# Changes to a minibinder against an SRPBCC family protein

The target was an SRPBCC family protein from Sphingobacteriaceae.

Target sequence: MIEIKQTSGIYTLLNKQILPLSIDEAWSFFSAPKNLTKLTPTTMNFEITNGEYDEIYAGQIITYMVSVLPGMRTKWVTEITHVLAKTYFVDEQRFGPYALWHHEHHFKETDKGTLIHDKVVYKLPLGTVGRFVAGRFIESKLRTIFGYREAFLHRNFVQLNA

Starting binder: MKFERETKKFIVEVEKNENGELEAKIYDKDGNEGSLEDFLDAVPKGGPIFAKLYKIVVSYNYSPDDEEIIEKLSATIKELLEAYEEENQ

The predicted pose of the binder on its target:
């Protein structure tokens, strides 16, 4: 289960999952933008719109459309700000629904496979109004998104491929 | 900019604070300040009021017309307070 904590309108989300993959296999999967679309619920209709990149690199801009509500598709612009192969990468929102969105993806080899560790730091727009109005909805949505991701990874790397 | 709405039991004011963020203040008719969070807790989270409020928040960066947002937010909070009044009679 993910952990979400908030201090003065800044939220921190932490998530961990161990997959029976080598570090090379985990990196290959998670560092390919096309695979990241598989990790979001299909109802979000996540679509990358600006490229055919096989890998990530620092400074890369990824543009996509996503359904934030039924009938409401929005553009989200992400920059990959940091990449250290097989260790971590960072993506940050440049344009989208958050006031702040910073997502670290960490990879560490263990005796049981590769530990996938996510840290998201985010802030809602509209200050205290945004926090009280949308904070609980967005926490619930993030729990659904990471729950879906956890189930997908378990099906594809533990149940079917193990 | 500031918008004020009134219900049978409450007054709501929506305005920008000193940091440029929107703030909603709710008072009863005796002047006691209430909490937006408490009123939100008293209505269904999956209902239309939450959906309207959520849409206002997530759409802000795409069309940040402050007057329009303040008007919509104040009107929607009035709906929230009216729903609260009906359920707590």
């Amino acid at each position: 289960m993910i952990e979400i904590k908030q201090t003065s309108g800044i939220y921190t989300l932490l998530n961990k999952q161990i997959l029976p993959l080598s570090i090379d296999e985990a990196w290959s999967f998670f560092s390919a933008p096309k695979n990241l679309t598989k990790l979001t619920p299909t109802t979000m209709n996540f679509e990358i719109t600006n490229g055919e990149y096989d890998e990530i690199y620092a400074g890369q801009i990824i543009t996509y459309m996503v359904s934030v509500l039924p009938g409401m598709r929005t553009k989200w612009v992400t920059e990959i700000t940091h990449v250290l192969a097989k260790t971590y990468f960072v993506d940050e929102q440049r344009f989208g629904p958050y006031a702040l969105w910073h997502h670290e993806h960490h990879f560490k080899e263990t005796d049981k496979g590769t530990l996938i560790h996510d840290k998201v730091v985010y802030k809602l727009p509209l200050g205290t109004v945004g926090r009280f109005v949308a904070g609980r909805f967005i926490e619930s949505k993030l729990r659904t998104i990471f729950g879906y991701r956890e189930a997908f990874l378990h099906r594809n790397f533990v149940q079917l491929n193990a | 900019m500031k918008f004020e709405r009134e219900t049978k039991k409450f007054i709501v004011e929506v305005e920008k604070n000193e940091n440029g963020e929107l703030e909603a203040k709710i008072y009863d008719k005796d002047g006691n300040e209430g909490s937006l969070e408490d009123f939100l807790d008293a209505v269904p989270k999956g209902g239309p009021i939450f959906a309207k409020l959520y849409k206002i928040v997530v759409s802000y960066n795409y069309s940040p017309d402050d007057e329009e947002i303040i008007e919509k937010l104040s009107a929607t909070i009035k709906e929230l307070l009216e729903a609260y009044e009906e359920e707590n009679q």

All structures, and every gain or loss in binding, were computed and never checked by experiment.

## Val57Trp and Asn61Asp

Combining Val57Trp with Asn61Asp was predicted to weaken binding greatly relative to the starting design. In the binder's second helix, Val57 had rested against target Pro125, Gly130, Val133 and Ala134, while Asn61 hydrogen-bonded to the backbone of target Gly96 and Tyr98. The mutant could not be placed reliably on the target. Tryptophan may have been too bulky, or aspartate's charge ill-suited to a partly buried site.

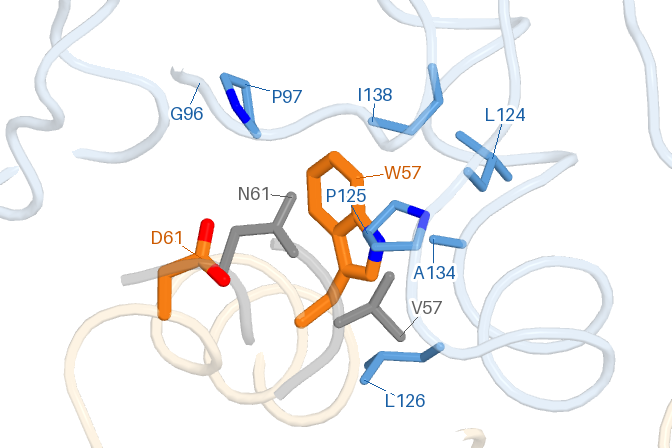
Val57Trp and Asn61Asp near target Gly96, Pro125 and Ala134, with old side chains gray, new ones orange and target residues blue. In every panel, a dashed line is a polar contact in that particular model; a bond that most other predictions lack is treated as absent in the text.

## Leu36Phe and Asn61Ile

Leu36Phe with Asn61Ile was predicted to impair binding severely. Leu36, in the binder's first helix, had only grazed target Phe132 and Val133, and isoleucine could not supply Asn61's side-chain hydrogen bonds. No trustworthy complex emerged to show which change mattered.

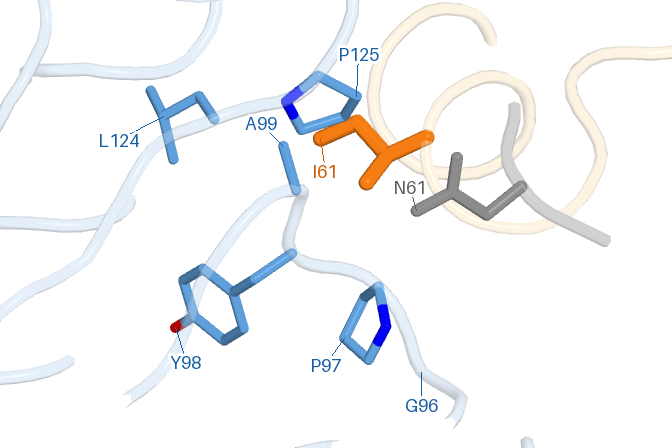
Asn61Ile, overlaid on the earlier pose, near target Gly96, Pro97 and Tyr98.

## Leu22Ile

Leu22Ile was predicted to strengthen binding greatly, and this mutant became the running best. Both side chains touched target Leu126 from the binder's third strand, so the contacts did not explain the gain. Isoleucine's β-branched shape generally suits strands and may have steadied this one.

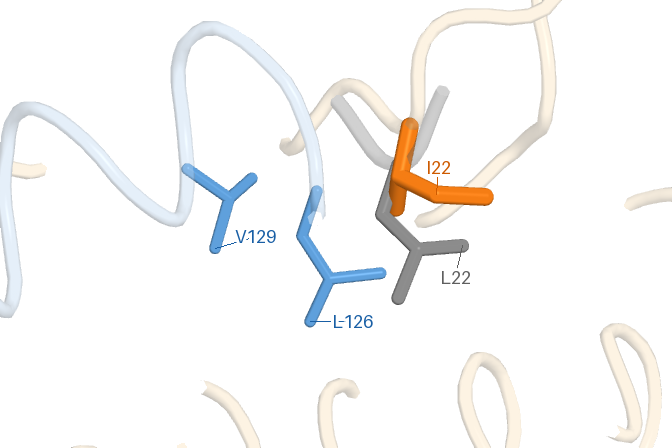
Leu22Ile beside target Leu126 and Val129.

## Asn61Tyr and Tyr62Ile

Asn61Tyr with Tyr62Ile was predicted to bind far more weakly than the running best. Tyr61 traded hydrogen bonds for contact with target Pro97, Pro125 and Ile138. Tyr62 had lain against target Thr74 and Phe95 through Pro97 and hydrogen-bonded to the Lys75 backbone, whereas Ile62 reached only target Met72. The binder also shifted. Losing the broad aromatic contact plausibly outweighed any gain at position 61.

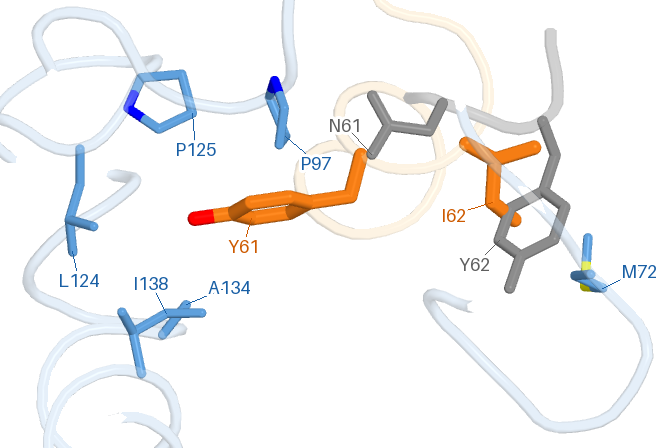
Asn61Tyr and Tyr62Ile near target Met72, Pro97 and Ile138, with the old binder overlaid on the new pose.

## Leu40Asn and Tyr62Ser

Predicted binding weakened with Leu40Asn and Tyr62Ser. In the first helix, Asn40 touched target Phe132 in place of Leu40's partner, Val133. Ser62 retained only target Phe95 and lost the hydrogen bond. Both changes put small polar groups against largely nonpolar surface, so either could have been costly.

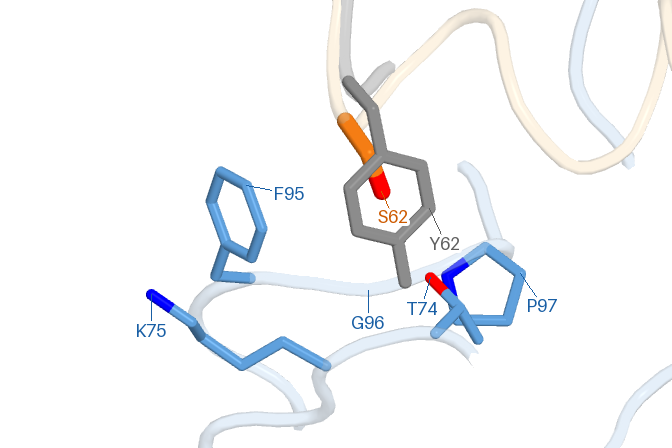
Tyr62Ser near target Thr74, Lys75 and Phe95.

## Ala24Glu and Tyr54Phe

Ala24Glu together with Tyr54Phe was predicted to impair binding. On the third strand, Ala24 had scarcely reached target Val129, while Glu24 hydrogen-bonded to target Thr128. In the second helix, Phe54 kept tyrosine's contacts with target Leu69, Ala134 and Phe137 but lost Ile138. The new bond may not have repaid the cost of shielding glutamate from water, though neither change was isolated.

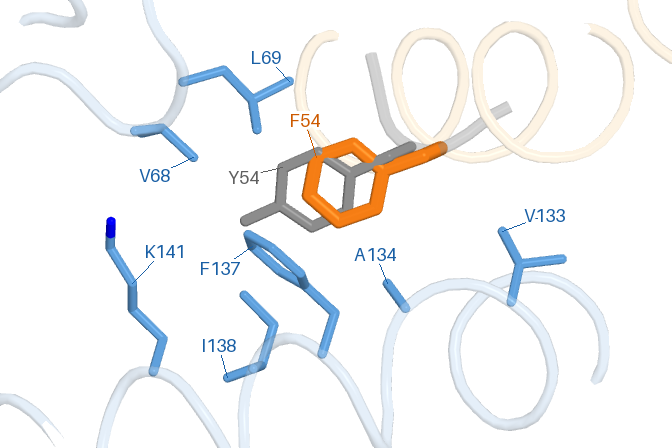
Tyr54Phe among target Leu69, Ala134, Phe137 and Ile138.

## Phe50Leu and Lys55Arg

The Phe50Leu and Lys55Arg mutant was predicted to weaken binding. Both second-helix positions kept their target partners: Phe137 for residue 50, and Leu69 and Met72 for residue 55. The contacts offered no clear cause, although leucine presents less surface than phenylalanine.

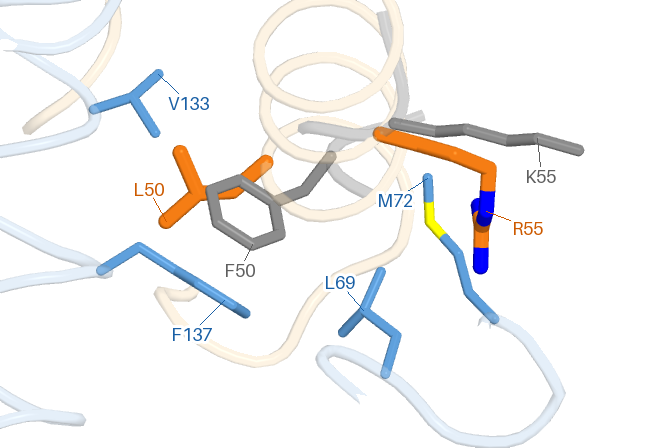
Phe50Leu and Lys55Arg near target Phe137, Leu69 and Met72.

## Ile56Trp and Ile69Val

Ile56Trp with Ile69Val was predicted to impair binding sharply. Binder residue 56, in the second helix, still only brushed target Leu126, and residue 69, in the third, still leaned against it. With contacts unchanged, disturbed packing between the binder's own helices was one possible explanation.

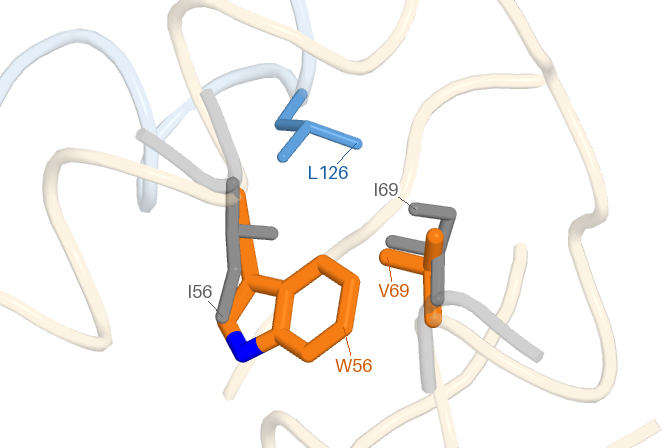
Ile56Trp and Ile69Val around target Leu126.

## Ser59Tyr and Tyr60Ile

A large loss of binding was predicted for Ser59Tyr with Tyr60Ile. In the second helix, Ser59 had hardly met target Met72, while Tyr60 covered target Pro125 and Leu126. The mutant had no dependable bound arrangement. Aromatic rings stack well against proline, so removing Tyr60 may have contributed, as may added bulk at position 59.

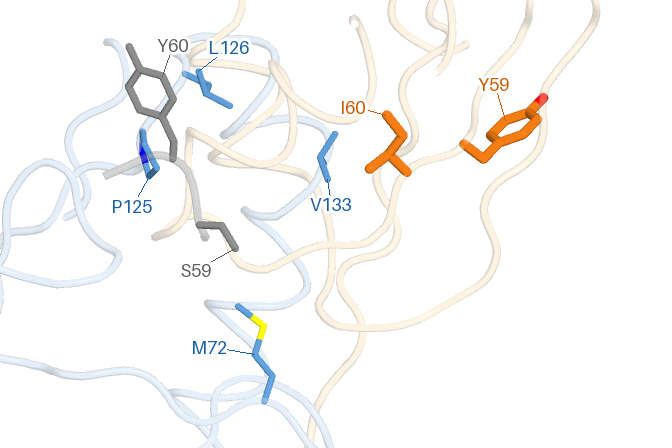
Ser59Tyr and Tyr60Ile, overlaid on the earlier pose, near target Met72, Pro125 and Leu126.

## Val57Phe

Val57Phe alone was predicted to weaken binding. Valine had nestled against target Pro125, Gly130 and Val133; phenylalanine spread across Leu124, Pro125, Leu126, Ala134 and Ile138. Meanwhile, binder Tyr54 lost target Ala134 and Ile138, and binder Phe50 lost target Phe137. The ring apparently won its wider reach at its neighbors' expense.

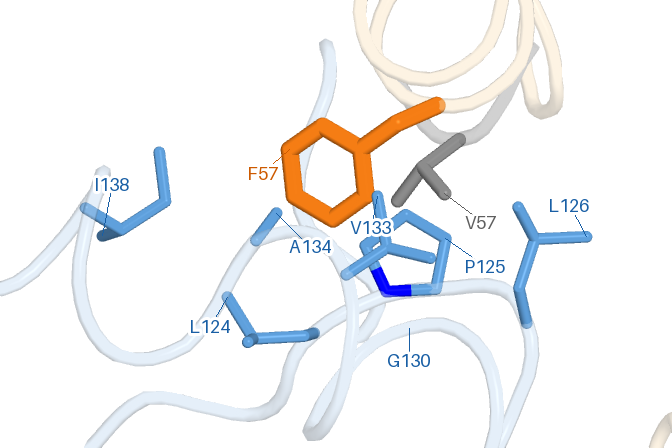
Val57Phe among target Leu124, Pro125, Leu126, Ala134 and Ile138.

## Tyr54Phe and Asn61Met

Tyr54Phe with Asn61Met was predicted to improve binding, and both joined Leu22Ile in the running best. Phe54 left target Leu69 and Ile138 and lay against Val133, Ala134 and Phe137. Met61 gave up asparagine's hydrogen bonds to fit among target Pro97, Tyr98, Pro125 and Ile138. The binder shifted, gaining salt bridges from its Glu21 and Glu37 to target Lys123 and Arg131, respectively.

Flexible, unbranched methionine may have suited this nonpolar pocket better than isoleucine or tyrosine, but every change at position 61 came with a partner. Tyr54Phe had also appeared in a mutant with weaker predicted binding, a reminder that paired changes cannot be judged individually.

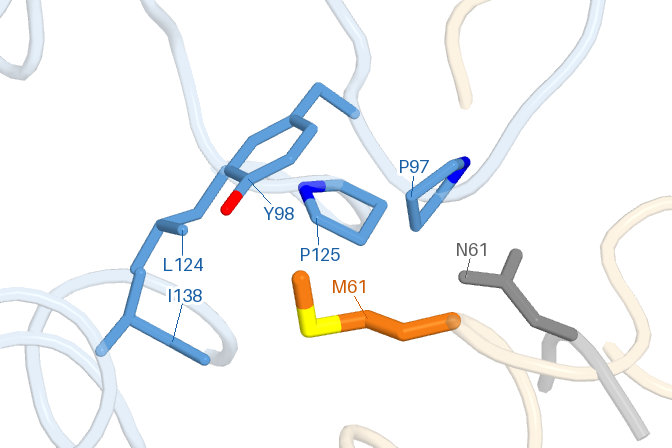
Asn61Met among target Pro97, Tyr98, Pro125 and Ile138, with the old binder overlaid on the new pose.

## Phe3Ile and Val58Ile

Phe3Ile and Val58Ile were together predicted to strengthen binding, and both were carried into the running best. Position 3, on the first strand, made no lasting target contact before or after. In the second helix, Ile58 settled against target Phe137, which valine had only skimmed. Its extra carbon offered the more direct explanation, though Phe3Ile could have acted through the binder's fold.

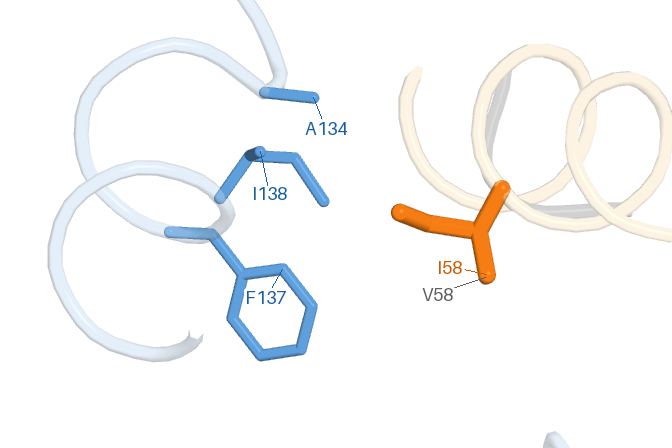
Val58Ile beside target Ala134, Phe137 and Ile138.

## Leu53Ile and Val57Ala

Leu53Ile with Val57Ala was predicted to weaken binding greatly. Second-helix residue 53 stayed against target Val133. Val57 had by now been contacting target Leu126, Val129, Gly130 and Ala134, but alanine only grazed Leu126 and Val133. Binder Leu40 and Leu73 also lost target Val129. Alanine probably left a central gap, although Leu53Ile may have shared responsibility.

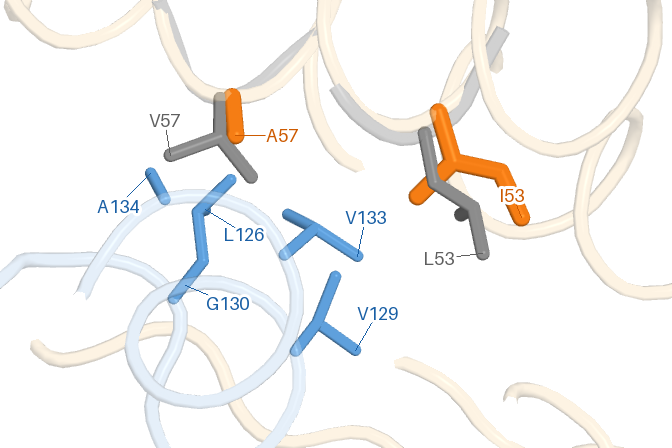
Leu53Ile and Val57Ala near target Leu126, Gly130, Val133 and Ala134.

## Phe54Tyr

Restoring tyrosine with Phe54Tyr was predicted to impair binding. Phenylalanine had sat firmly against target Ala134 and Phe137, whereas tyrosine made only glancing contact with Val133 and Phe137. Binder Val57 lost target Ala134 too. This single change showed that phenylalanine was favored in this background, perhaps because the shifted pose accommodated a hydroxyl poorly.

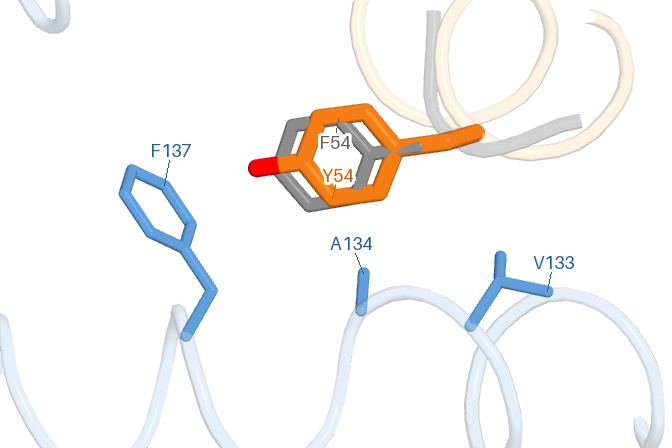
Phe54Tyr near target Val133, Ala134 and Phe137.

## Tyr62Pro

Tyr62Pro was predicted to weaken binding. In the running best, Tyr62 touched target Val68 and Thr74 and made a backbone hydrogen bond to Thr74. Proline touched Met72 and Thr74 without that bond. In the following binder loop, Pro64 and Asp65 lost target Phe95, suggesting that proline's constrained backbone had redirected the chain.

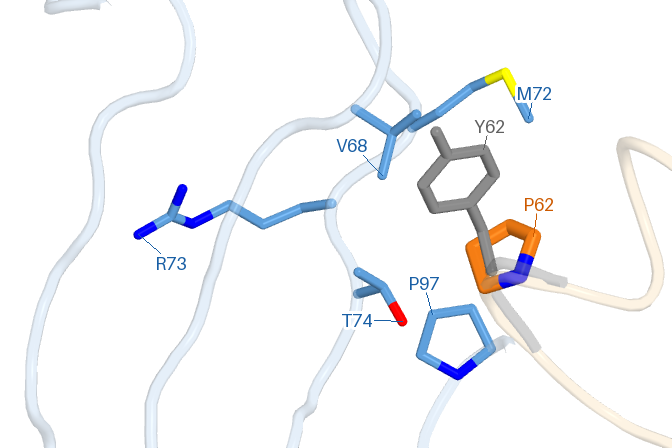
Tyr62Pro near target Val68, Met72 and Thr74.

## Phe50Leu and Tyr60Arg

Pairing Phe50Leu with Tyr60Arg was predicted to impair binding severely. Residue 50 still met target Val133, and residue 60 still met target Pro125 and Leu126. However, binder Glu37 lost its salt bridge to target Arg131, and both it and Leu40 left target Thr128. Removing the aromatic rings may have loosened the fit, with arginine also bringing charge to a nonpolar patch.

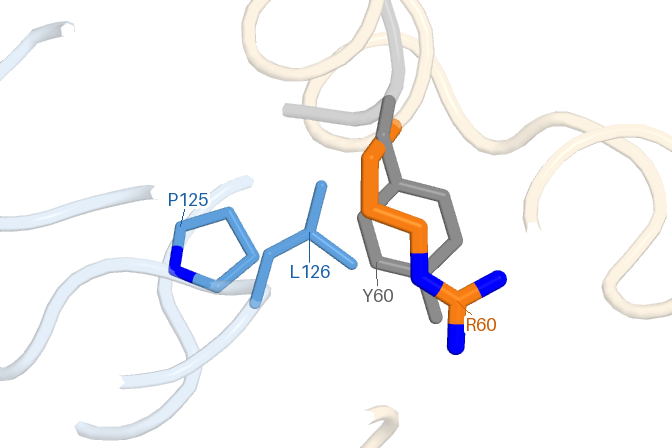
Tyr60Arg beside target Pro125 and Leu126.

## Leu36Glu and Ile58Tyr

Leu36Glu with Ile58Tyr was predicted to weaken binding greatly. Leu36 had lightly touched target Val129; Glu36 hydrogen-bonded to target Thr128. Tyr58 kept isoleucine's contact with target Phe137, added Leu69 and hydrogen-bonded to the Val68 backbone. Yet binder Pro64 and Asp65 came away from target Phe95. Tyrosine's bulk or partial burial of glutamate may have cost more than the new bonds returned.

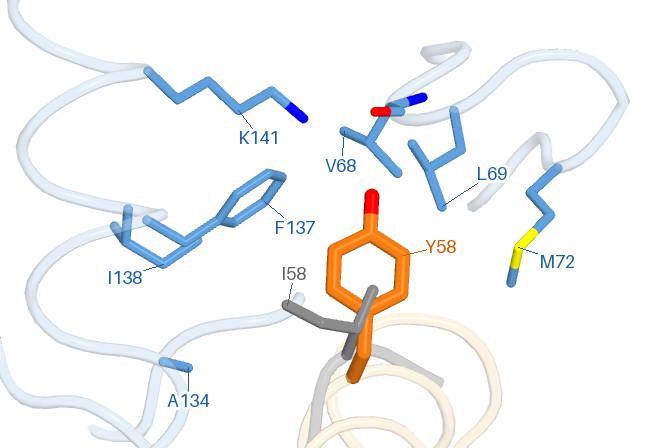
Ile58Tyr among target Val68, Leu69 and Phe137.

## The best design

The best design carried Phe3Ile, Leu22Ile, Tyr54Phe, Val58Ile and Asn61Met. It was predicted to bind far more strongly than the starting design, with a confidently modelled interface.

Final sequence: MKIERETKKFIVEVEKNENGEIEAKIYDKDGNEGSLEDFLDAVPKGGPIFAKLFKIVISYMYSPDDEEIIEKLSATIKELLEAYEEENQ

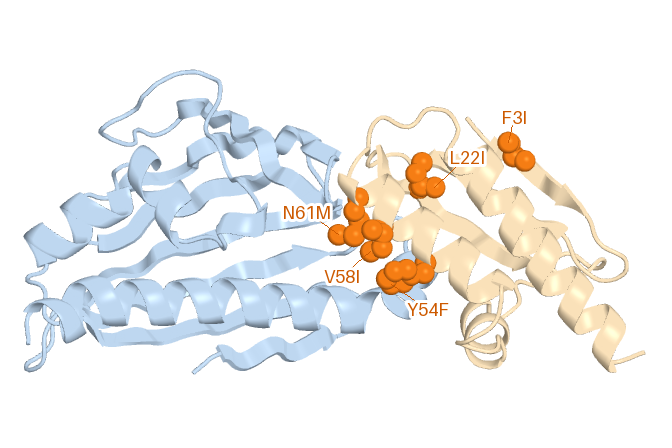
The final complex, with the target pale blue, the binder pale orange and the changed side chains as orange spheres.

## What this target wants from a binder

The predictions favored a close, mostly hydrophobic fit to the target's Pro125–Leu126 loop and its helical surface from Thr128 to Ile138. The binder's second helix carried most of this interface. Position 57 did best with compact valine, position 54 with phenylalanine against target Ala134 and Phe137, and position 62 with tyrosine beside target Val68 and Thr74. Evidence from paired changes also supported isoleucine at 58, methionine in the pocket at 61, and aromatic rings at 50 and 60.

Around this core, the predictions favored isoleucine at binder position 22, against target Leu126. Binder Leu40, Leu53, Ile69 and Leu73 supplied further nonpolar contact, while Glu21 and Glu37 formed salt bridges to target Lys123 and Arg131.

The predictions argued against an aromatic ring at 57, proline at 62 and, in the final pose, a hydroxyl at 54. Less directly, they disfavored shrinking residue 57, adding bulk at 56, 58 or 59, and placing charged or small polar groups against nonpolar patches. Extra contacts and hydrogen bonds were no guarantee of stronger predicted binding, especially when existing contacts were lost.